# Minibinder mutations at the interface with an actinomycete phosphatidylethanolamine-binding protein

The target was a phosphatidylethanolamine-binding protein from Actinomycetes.

Target sequence: MHARSSAFSGHTLIPDRYSYEGGNTSPPLEWSDVPAGTAELALLCEDPDAPGGTFTHWVVTGIPADVTAVEEGAAPKGSVEGRNGFGEQGWGGPRPPVGDEPHRYFFRVYAVDRPLGLGEDATADDLRAAVEGRVLAHGTLVGLFAR

Starting binder sequence: SNEEEYILDQLSYKIRRGKPKSSLIAFIEHMMRNVRRRLRRAEESEDSSSSDSEEEEEELKKIMKMLMRLKMMVLMMN

A model of the two together, with the target as the first chain:
């Protein structure tokens, strides 16, 4: 499985329109090579470089196996958005400490072999626990951001 | 600490942007849940009496106290 964005390339800067202070708009994403037998896809965006450890920017579950992209500012068709690290539902963009070296933002798309049963209250921990032992494939895109 | 400064900066931004009281509370409660989980993990560690484990637990307790004070302050903003 492969994940990419039309808005930025792997290991390059995420445009400011997607940052928490900029436009706080979710970036466009697409993924390919979804395995046969996929029951659901899930998407997680996290920053492992944040103070206090990994910070969650986006939790998405219930993505149908035939959905292969999401436009900027939207959730994938048919999906449910969970809670991010800002305590909000859906996308919360990058807002690293001013002056830090660029933080890495990992967008991971998981293809799983059965429905996860998660709703709009789901956290990143809920997603990680739910996909354990069920992942058929995953794709990763990394973006950078600093302010 | 660096984590405390991070939490305060995120909360300050939400206040400056006029986010509703419920949004501020939701953020604080999310951070409190994160700290509670980390405290339990630190306390349950086989290495819980080591100097590194004790320092982590002390820092997490300090952050929890700050989060509790911030929550009370936000609730009193009416």
């Amino acid at each position: 499985m492969h994940a990419r964005s039309s808005a930025f390339s792997g290991h390059t800067l995420i445009p400011d329109r997607y940052s928490y202070e900029g436009g706080n708009t979710s970036p466009p994403l697409e993924w390919s090579d979804v395995p046969a037998g996929t029951a659901e896809l899930a998407l997680l965006c996290e920053d492992p470089d944040a103070p206090g450890g990994t910070f969650t920017h986006w939790v998405v579950t219930g993505i149908p196996a035939d959905v292969t992209a999401v436009e900027e500012g939207a959730a994938p068709k048919g999906s449910v958005e969970g809670r991010n690290g800002f305590g909000e539902q859906g996308w919360g963009g990058p807002r690293p400490p001013v002056g830090d070296e660029p933080h890495r933002y990992f967008f991971r798309v998981y293809a799983v072999d059965r429905p996860l049963g998660l709703g709009e209250d789901a956290t990143a921990d809920d997603l990680r626990a739910a996909v354990e032992g069920r992942v058929l494939a995953h794709g990763t895109l990394v973006g950078l951001f600093a302010r | 600490s660096n984590e405390e400064e991070y939490i305060l900066d995120q909360l300050s931004y939400k206040i400056r942007r006029g986010k509703p009281k419920s949004s501020l509370i939701a953020f604080i409660e999310h951070m409190m849940r994160n700290v509670r989980r980390r405290l339990r993990r630190a306390e349950e560690s086989e290495d819980s009496s080591s100097s590194d484990s004790e320092e982590e637990e002390e820092e997490l307790k300090k952050i929890m106290k700050m989060l509790m004070r911030l929550k009370m302050m936000v609730l009193m903003m009416n």

All structures and binding effects described here were computed, and would need to be confirmed by experiment.

## The middle of helix 2 and the face of helix 1

The first variant carried H30F in binder helix 2. Relative to the template (the best design so far, here the starting binder), its predicted affinity was greatly lowered. H30 had rested against target G85 and G87, whereas the variant could not be placed reliably on the target. Glycines leave the backbone exposed, and a larger ring with no hydrogen-bonding atoms may have suited that surface poorly.

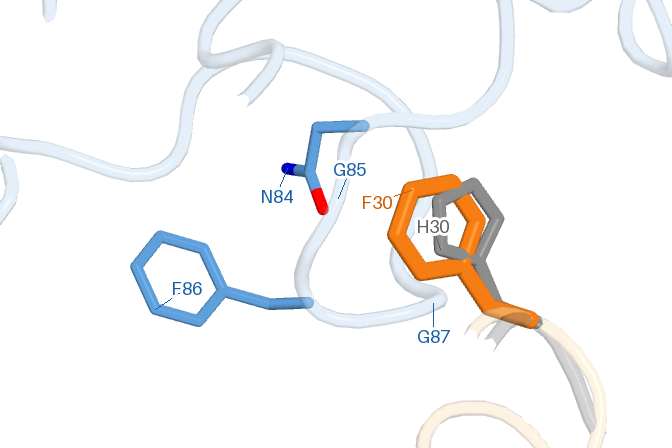
H30F laid onto the template's pose near target N84, G85, F86 and G87, with the old side chain gray, the new one orange and target residues blue. These views use one predicted model apiece and draw its polar contacts as dashes; the discussion ignores those that don't recur across predictions.

Once E3I was in helix 1, predicted affinity was much higher. E3 had touched target G52, and I3 covered P51 as well, suggesting that a hydrocarbon side chain matched this uncharged loop better than a carboxylate did. Other contacts shifted too: binder K14 and S23 gained hydrogen bonds to the backbone of target F86, and binder K19 formed a salt bridge with target E88. Binder N2 left P51, K14 lost its bond to target Y20, and binder R37 stopped packing against target D125. This variant became the template.

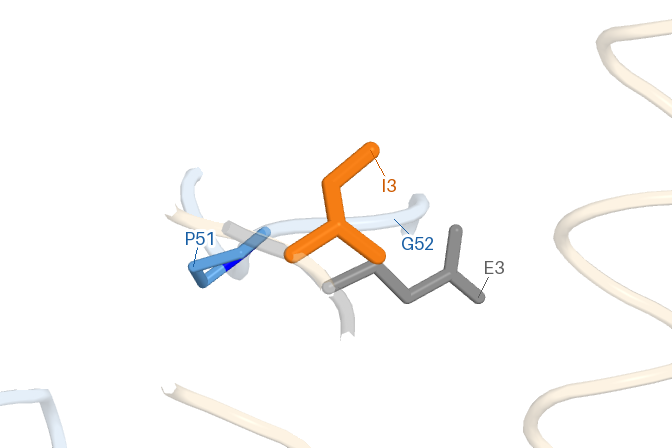
E3I beside target P51 and G52.

Swapped into the template together, Q10W in helix 1 and F27V in helix 2 severely impaired predicted binding. Binder Q10 had hydrogen-bonded to target R95, including its backbone, and binder F27 had lain against target F55 and F86. The variant had no dependable binding mode. Tryptophan may have crowded R95, or valine may have left a gap between the phenylalanines, but the two effects could not be separated.

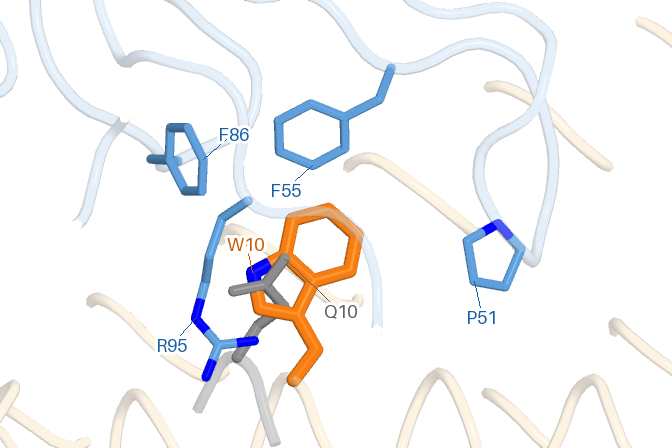
Q10W with target P51, F55, F86 and R95.

The combination of Q10R and H30Y was a large loss for predicted binding. The model found no convincing complex to replace the one in which Q10 met target R95 and H30 met target F55 and G85. Q10R would bring a positive charge up to R95, while H30Y, like H30F, would enlarge the ring. Either could have been responsible.

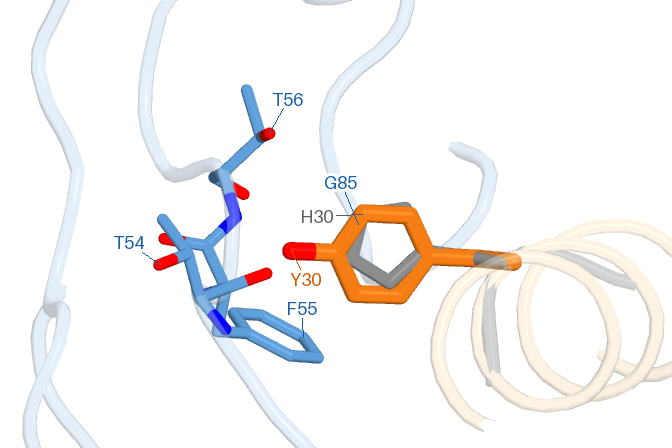
H30Y superimposed on the template's pose, with target T54, F55, T56 and G85.

The Y6H variant, altered in helix 1, was predicted to bind far less tightly than the template. Binder Y6 had spanned target P51, F55 and P97, whereas H6 reached only the prolines. Proline rings stack well against aromatic faces, and the smaller, more polar imidazole probably covered this nonpolar patch less effectively.

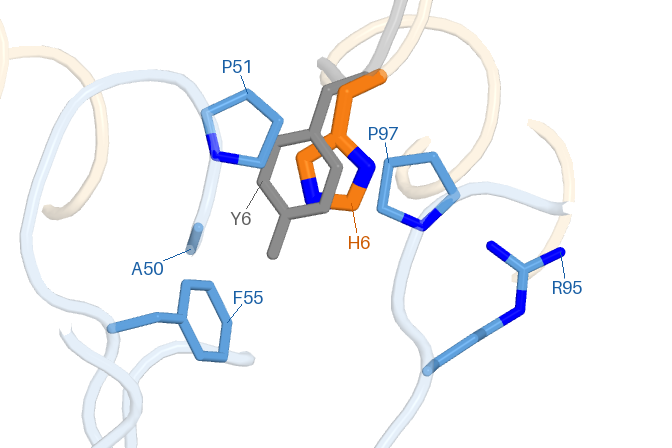
Y6H among target A50, P51, F55, R95 and P97.

The next variant paired Y6K with K19R, in the loop between helices 1 and 2. Its computed affinity was sharply lowered, and its position on the target was uncertain. Y6K exchanged the ring lying on the prolines for a flexible, charged chain, while K19R retained the charge that had paired with target E88. The result for Y6H made Y6K the likelier cause, although it was not tested alone.

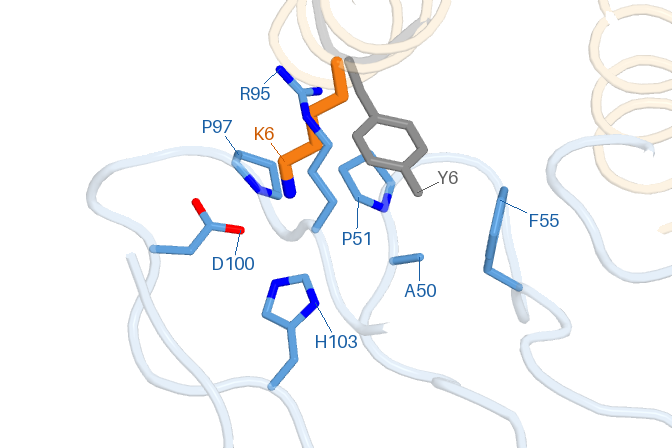
Y6K laid onto the template's pose, with target A50, P51, F55, R95, P97, D100 and H103.

## Along helix 2

With R33Y in the sequence, predicted affinity was lower. Binder R33 had only grazed target T123 and D125. Y33 packed against D125 and hydrogen-bonded to it, while binder N34 lost a hydrogen bond to the backbone of target G53. Removing a positive charge near the aspartate may have cost more than the new contacts returned.

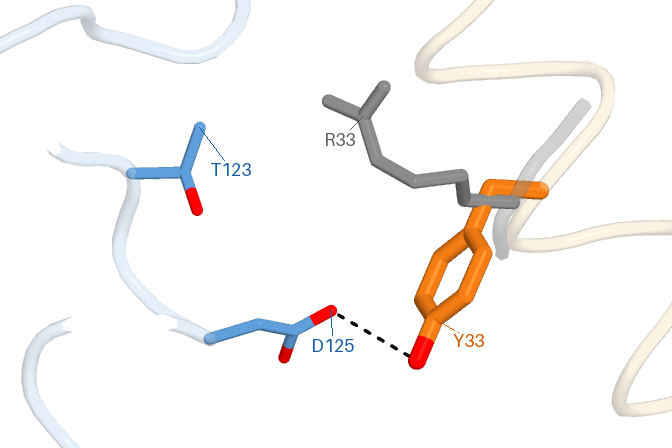
R33Y next to target T123 and D125.

Introduced into the template near the start of helix 2, S22R boosted predicted binding. Neither serine nor arginine made a persistent contact with the target, so the contacts did not explain the gain. The bond from N34 to G53 disappeared here too, which argued against it as the sole explanation for the R33Y result. S22R was carried forward.

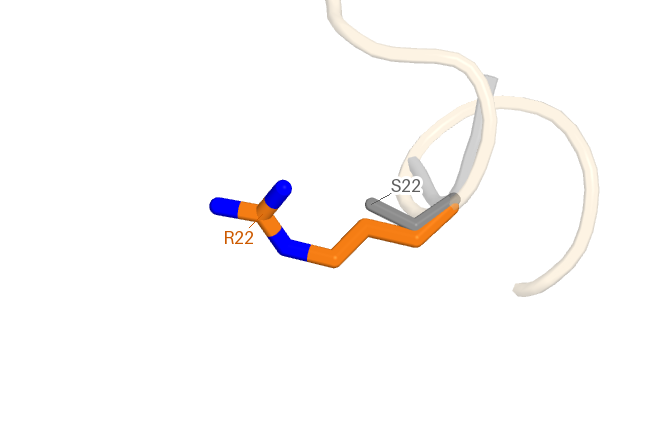
S22R, with no target residue near enough to be drawn.

N34I was a major loss for modelled binding. Binder N34 had packed against target G53 and hydrogen-bonded to the backbone of T54. I34 touched G52 and G53 but could not form that bond, and binder S23 also lost its bond to target F86. Although isoleucine had suited position 3 beside the same loop, this stretch of exposed backbone appeared to need a polar partner.

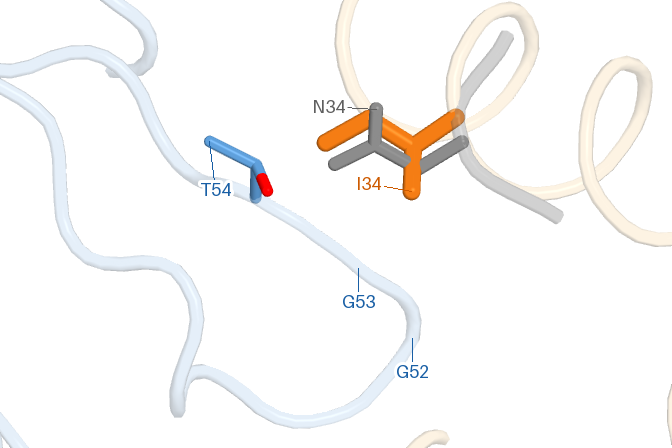
N34I against target G52, G53 and T54.

The R38E variant was predicted to bind about as tightly as the template. Binder R38 had brushed target G52, and E38 made similarly faint contact with G52 and G53. With so little contact, and neither glycine offering a charge, the reversal apparently mattered little. It was not retained.

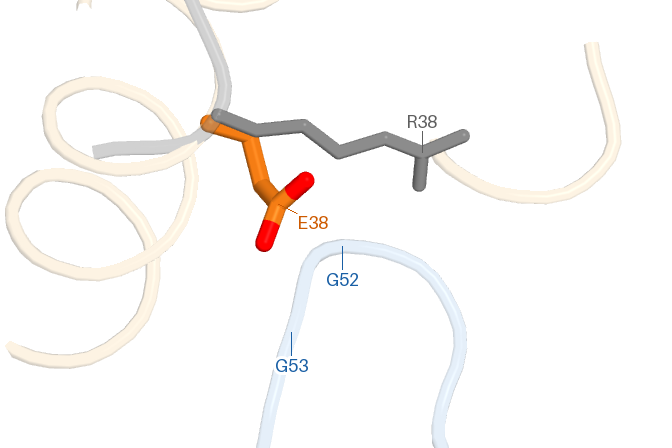
R38E near target G52 and G53.

## The R95 and F86 contacts and the periphery

Q10N and K14M were made together in helix 1, and they raised predicted affinity relative to the template. The shorter N10 still hydrogen-bonded to target R95, but gave up the packing and the backbone bond made by Q10. K14 had formed a salt bridge with target E88 and a hydrogen bond to the F86 backbone, and M14 instead packed against F86.

Elsewhere, binder N2 returned to target P51, and binder H30 gained a hydrogen bond to the backbone of target T54. Binder Y6 gained target A50 and lost F55, so that contact with F55 was evidently dispensable. Binder S23 and A26 lost their bond to F86 and packing on G87, respectively. Nonpolar contact with F86 and a slight reseating of the helices could both have helped, but neither mutation could be credited alone. Both entered the template.

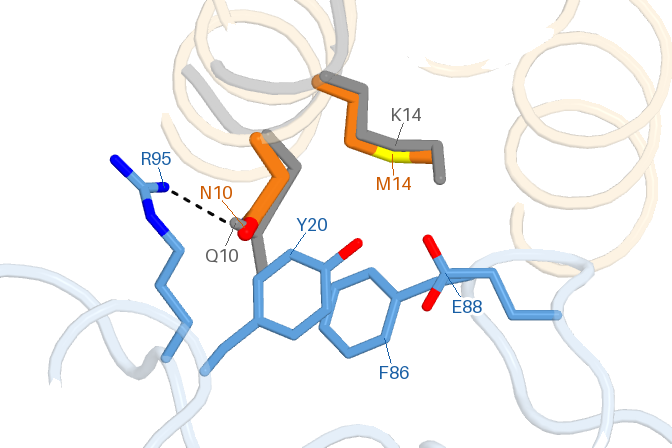
Q10N and K14M with target Y20, F86, E88 and R95.

Once S23A was in helix 2, expected affinity was essentially unchanged. Serine and alanine both only skimmed target F86, G87 and E88. The serine's hydrogen bond was already absent from this template, so its hydroxyl probably had little left to contribute. S23 was kept.

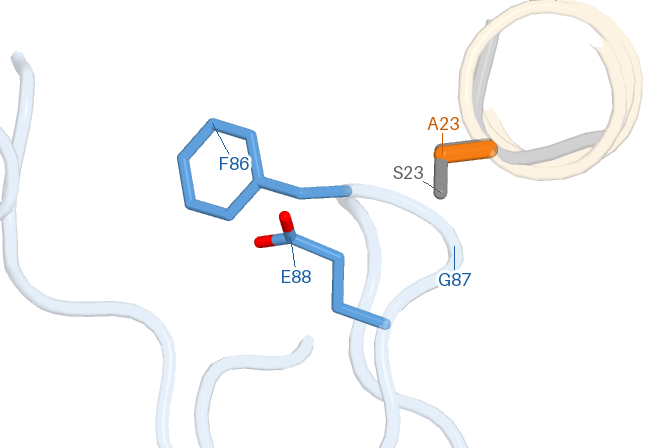
S23A near target F86, G87 and E88.

Placed in a binder loop beyond helix 2, E46M did not appreciably alter predicted binding. Neither side chain engaged the target consistently, leaving the added hydrophobic surface without a partner. The template stayed as it was.

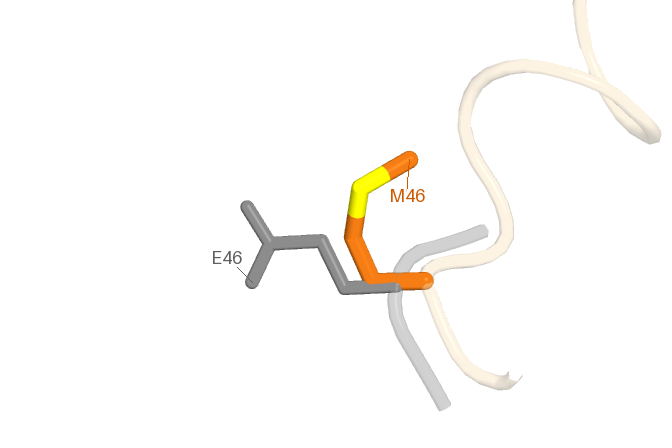
E46M, with no target residue within drawing range.

K19R on its own was roughly neutral for predicted binding and was not adopted. Binder R19 preserved the salt bridge to target E88, though without the lysine's packing, so either basic residue seemed adequate. Although the template had changed since, this supported Y6K as the harmful member of the earlier pair.

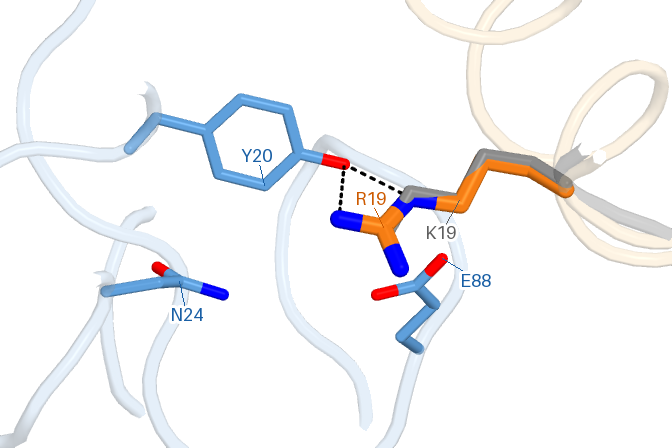
K19R with target Y20, N24 and E88.

The N2K variant, altered at the start of helix 1, formed a complex predicted to be about as tight as the template's. K2 stayed on target P51 and added a salt bridge to target D100. Ion pairs at an interface's edge compete with water, which may explain why this one brought no clear benefit. N2 was retained.

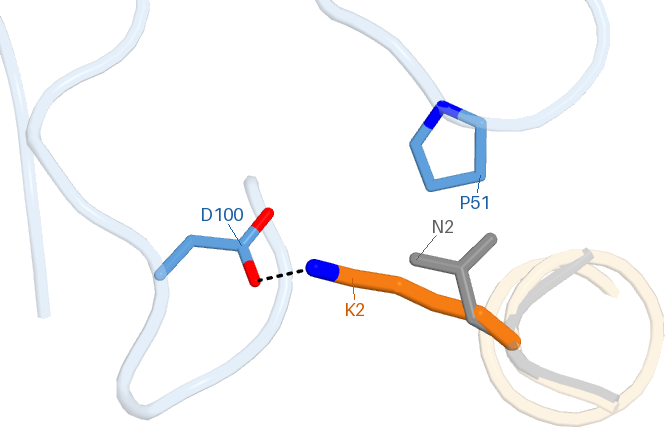
N2K with target P51 and D100.

Y13F was next examined in helix 1, and it neither clearly raised nor lowered computed affinity. Both rings packed against target Y20, E21 and R95, implying that the ring supplied the contact and the hydroxyl added little. The template kept Y13.

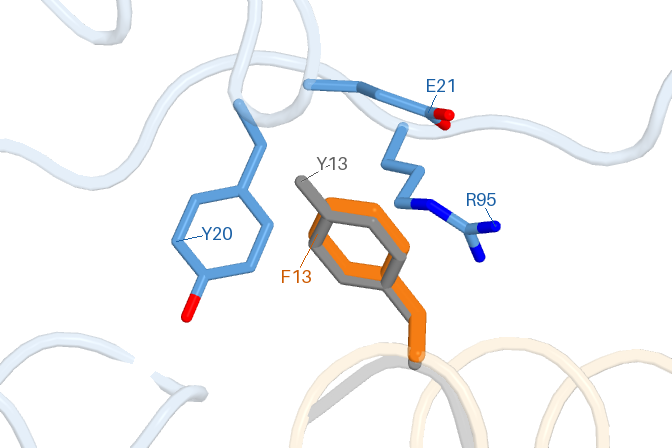
Y13F against target Y20, E21 and R95.

## The F55 and G85 surface and the binder's N-terminus

With H30N in helix 2, predicted affinity remained about the same. Binder H30 had hydrogen-bonded to the backbone of target T54 and packed against F55, T56 and G85. N30 touched G85 and bonded to its backbone instead, while binder Y6 regained F55. Taken with H30F and the variant containing H30Y, this suggested that the site accepted compact polar side chains more readily than larger rings. H30 remained in the template.

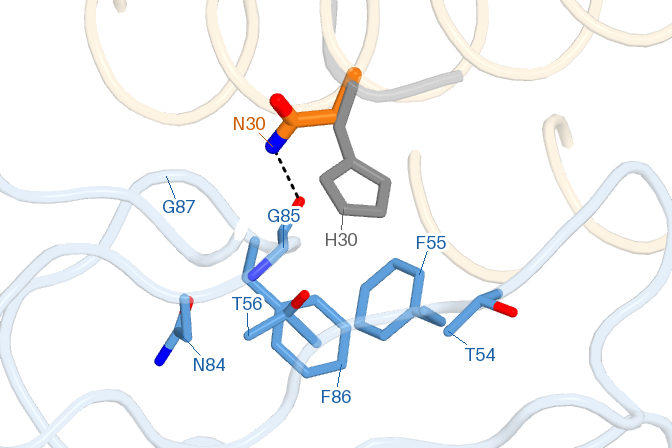
H30N with target T54, F55, T56, N84, G85, F86 and G87.

Swapped into helix 1 together, N2K and E4M left modelled binding largely unaltered. K2 again touched target P51 and paired with D100, while binder position 4 had no lasting target contact as either residue. The result matched that of N2K alone, so E4M appeared to add nothing, and neither mutation was kept.

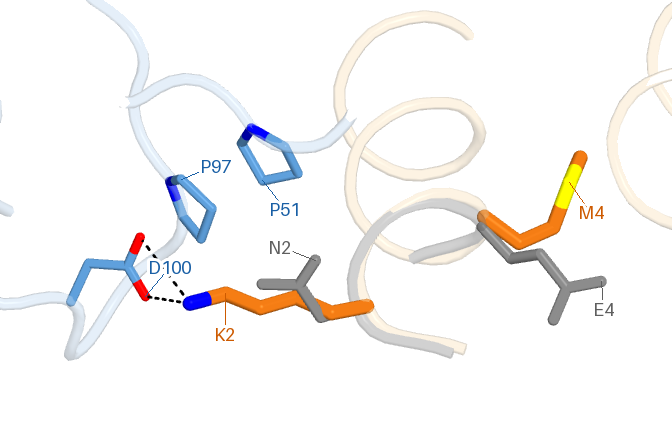
N2K and E4M with target P51, P97 and D100.

F27E in helix 2 was a severe loss for predicted binding. Binder F27 had packed against target F55 and F86, and the variant yielded no reliable bound structure. Burying a carboxylate between these rings would probably be costly, as would losing the aromatic packing. The latter might also have affected the earlier variant containing F27V.

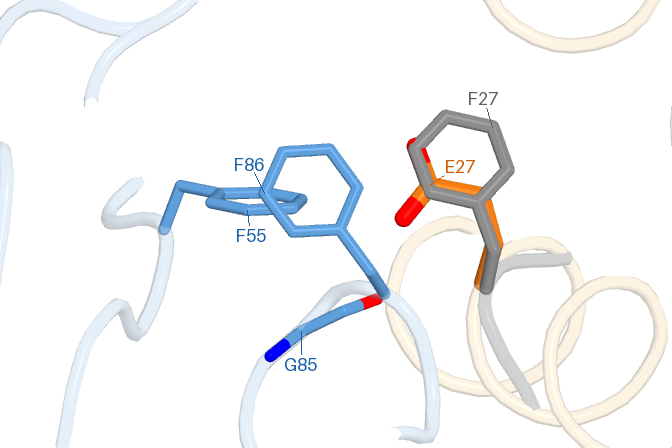
F27E superimposed on the template's pose, with target F55, G85 and F86.

## The interface as a whole

The best design carried E3I, Q10N, K14M and S22R. It had a confidently modelled interface and was predicted to bind far better than the starting binder.

Final binder sequence: SNIEEYILDNLSYMIRRGKPKRSLIAFIEHMMRNVRRRLRRAEESEDSSSSDSEEEEEELKKIMKMLMRLKMMVLMMN

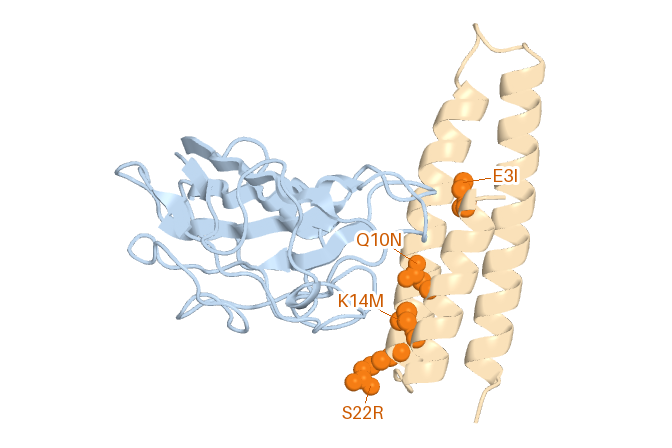
The whole final complex, with the target pale blue, the binder pale orange and the side chains that differ from the start as orange spheres.

The predictions favored nonpolar side chains over the target's prolines and phenylalanines: binder I3 on P51 and G52, Y6 on P51 and P97, and F27 on F55 and F86. M14 on F86 fitted this pattern, though it was assessed only together with N10 at target R95. Either tyrosine or phenylalanine served at binder position 13.

Against exposed target backbone, they favored compact hydrogen-bonding residues, namely asparagine at binder position 34 and histidine or asparagine at 30. Lysine or arginine at 19 complemented target E88, and arginine was preferred to tyrosine at 33 and, for unclear reasons, to serine at 22. Binder D9 paired with target R95 and R147, and binder R37 with target D125, but neither was mutated.

The predictions argued against replacing Y6 with histidine or, less directly, lysine, and against a negative charge at 27, a larger ring at 30 or isoleucine at 34. Tryptophan and arginine at 10 were suspect, but appeared only in double mutants. The mutations tried at binder positions 2, 4, 23, 38 and 46 made little predicted difference, even when they added a salt bridge.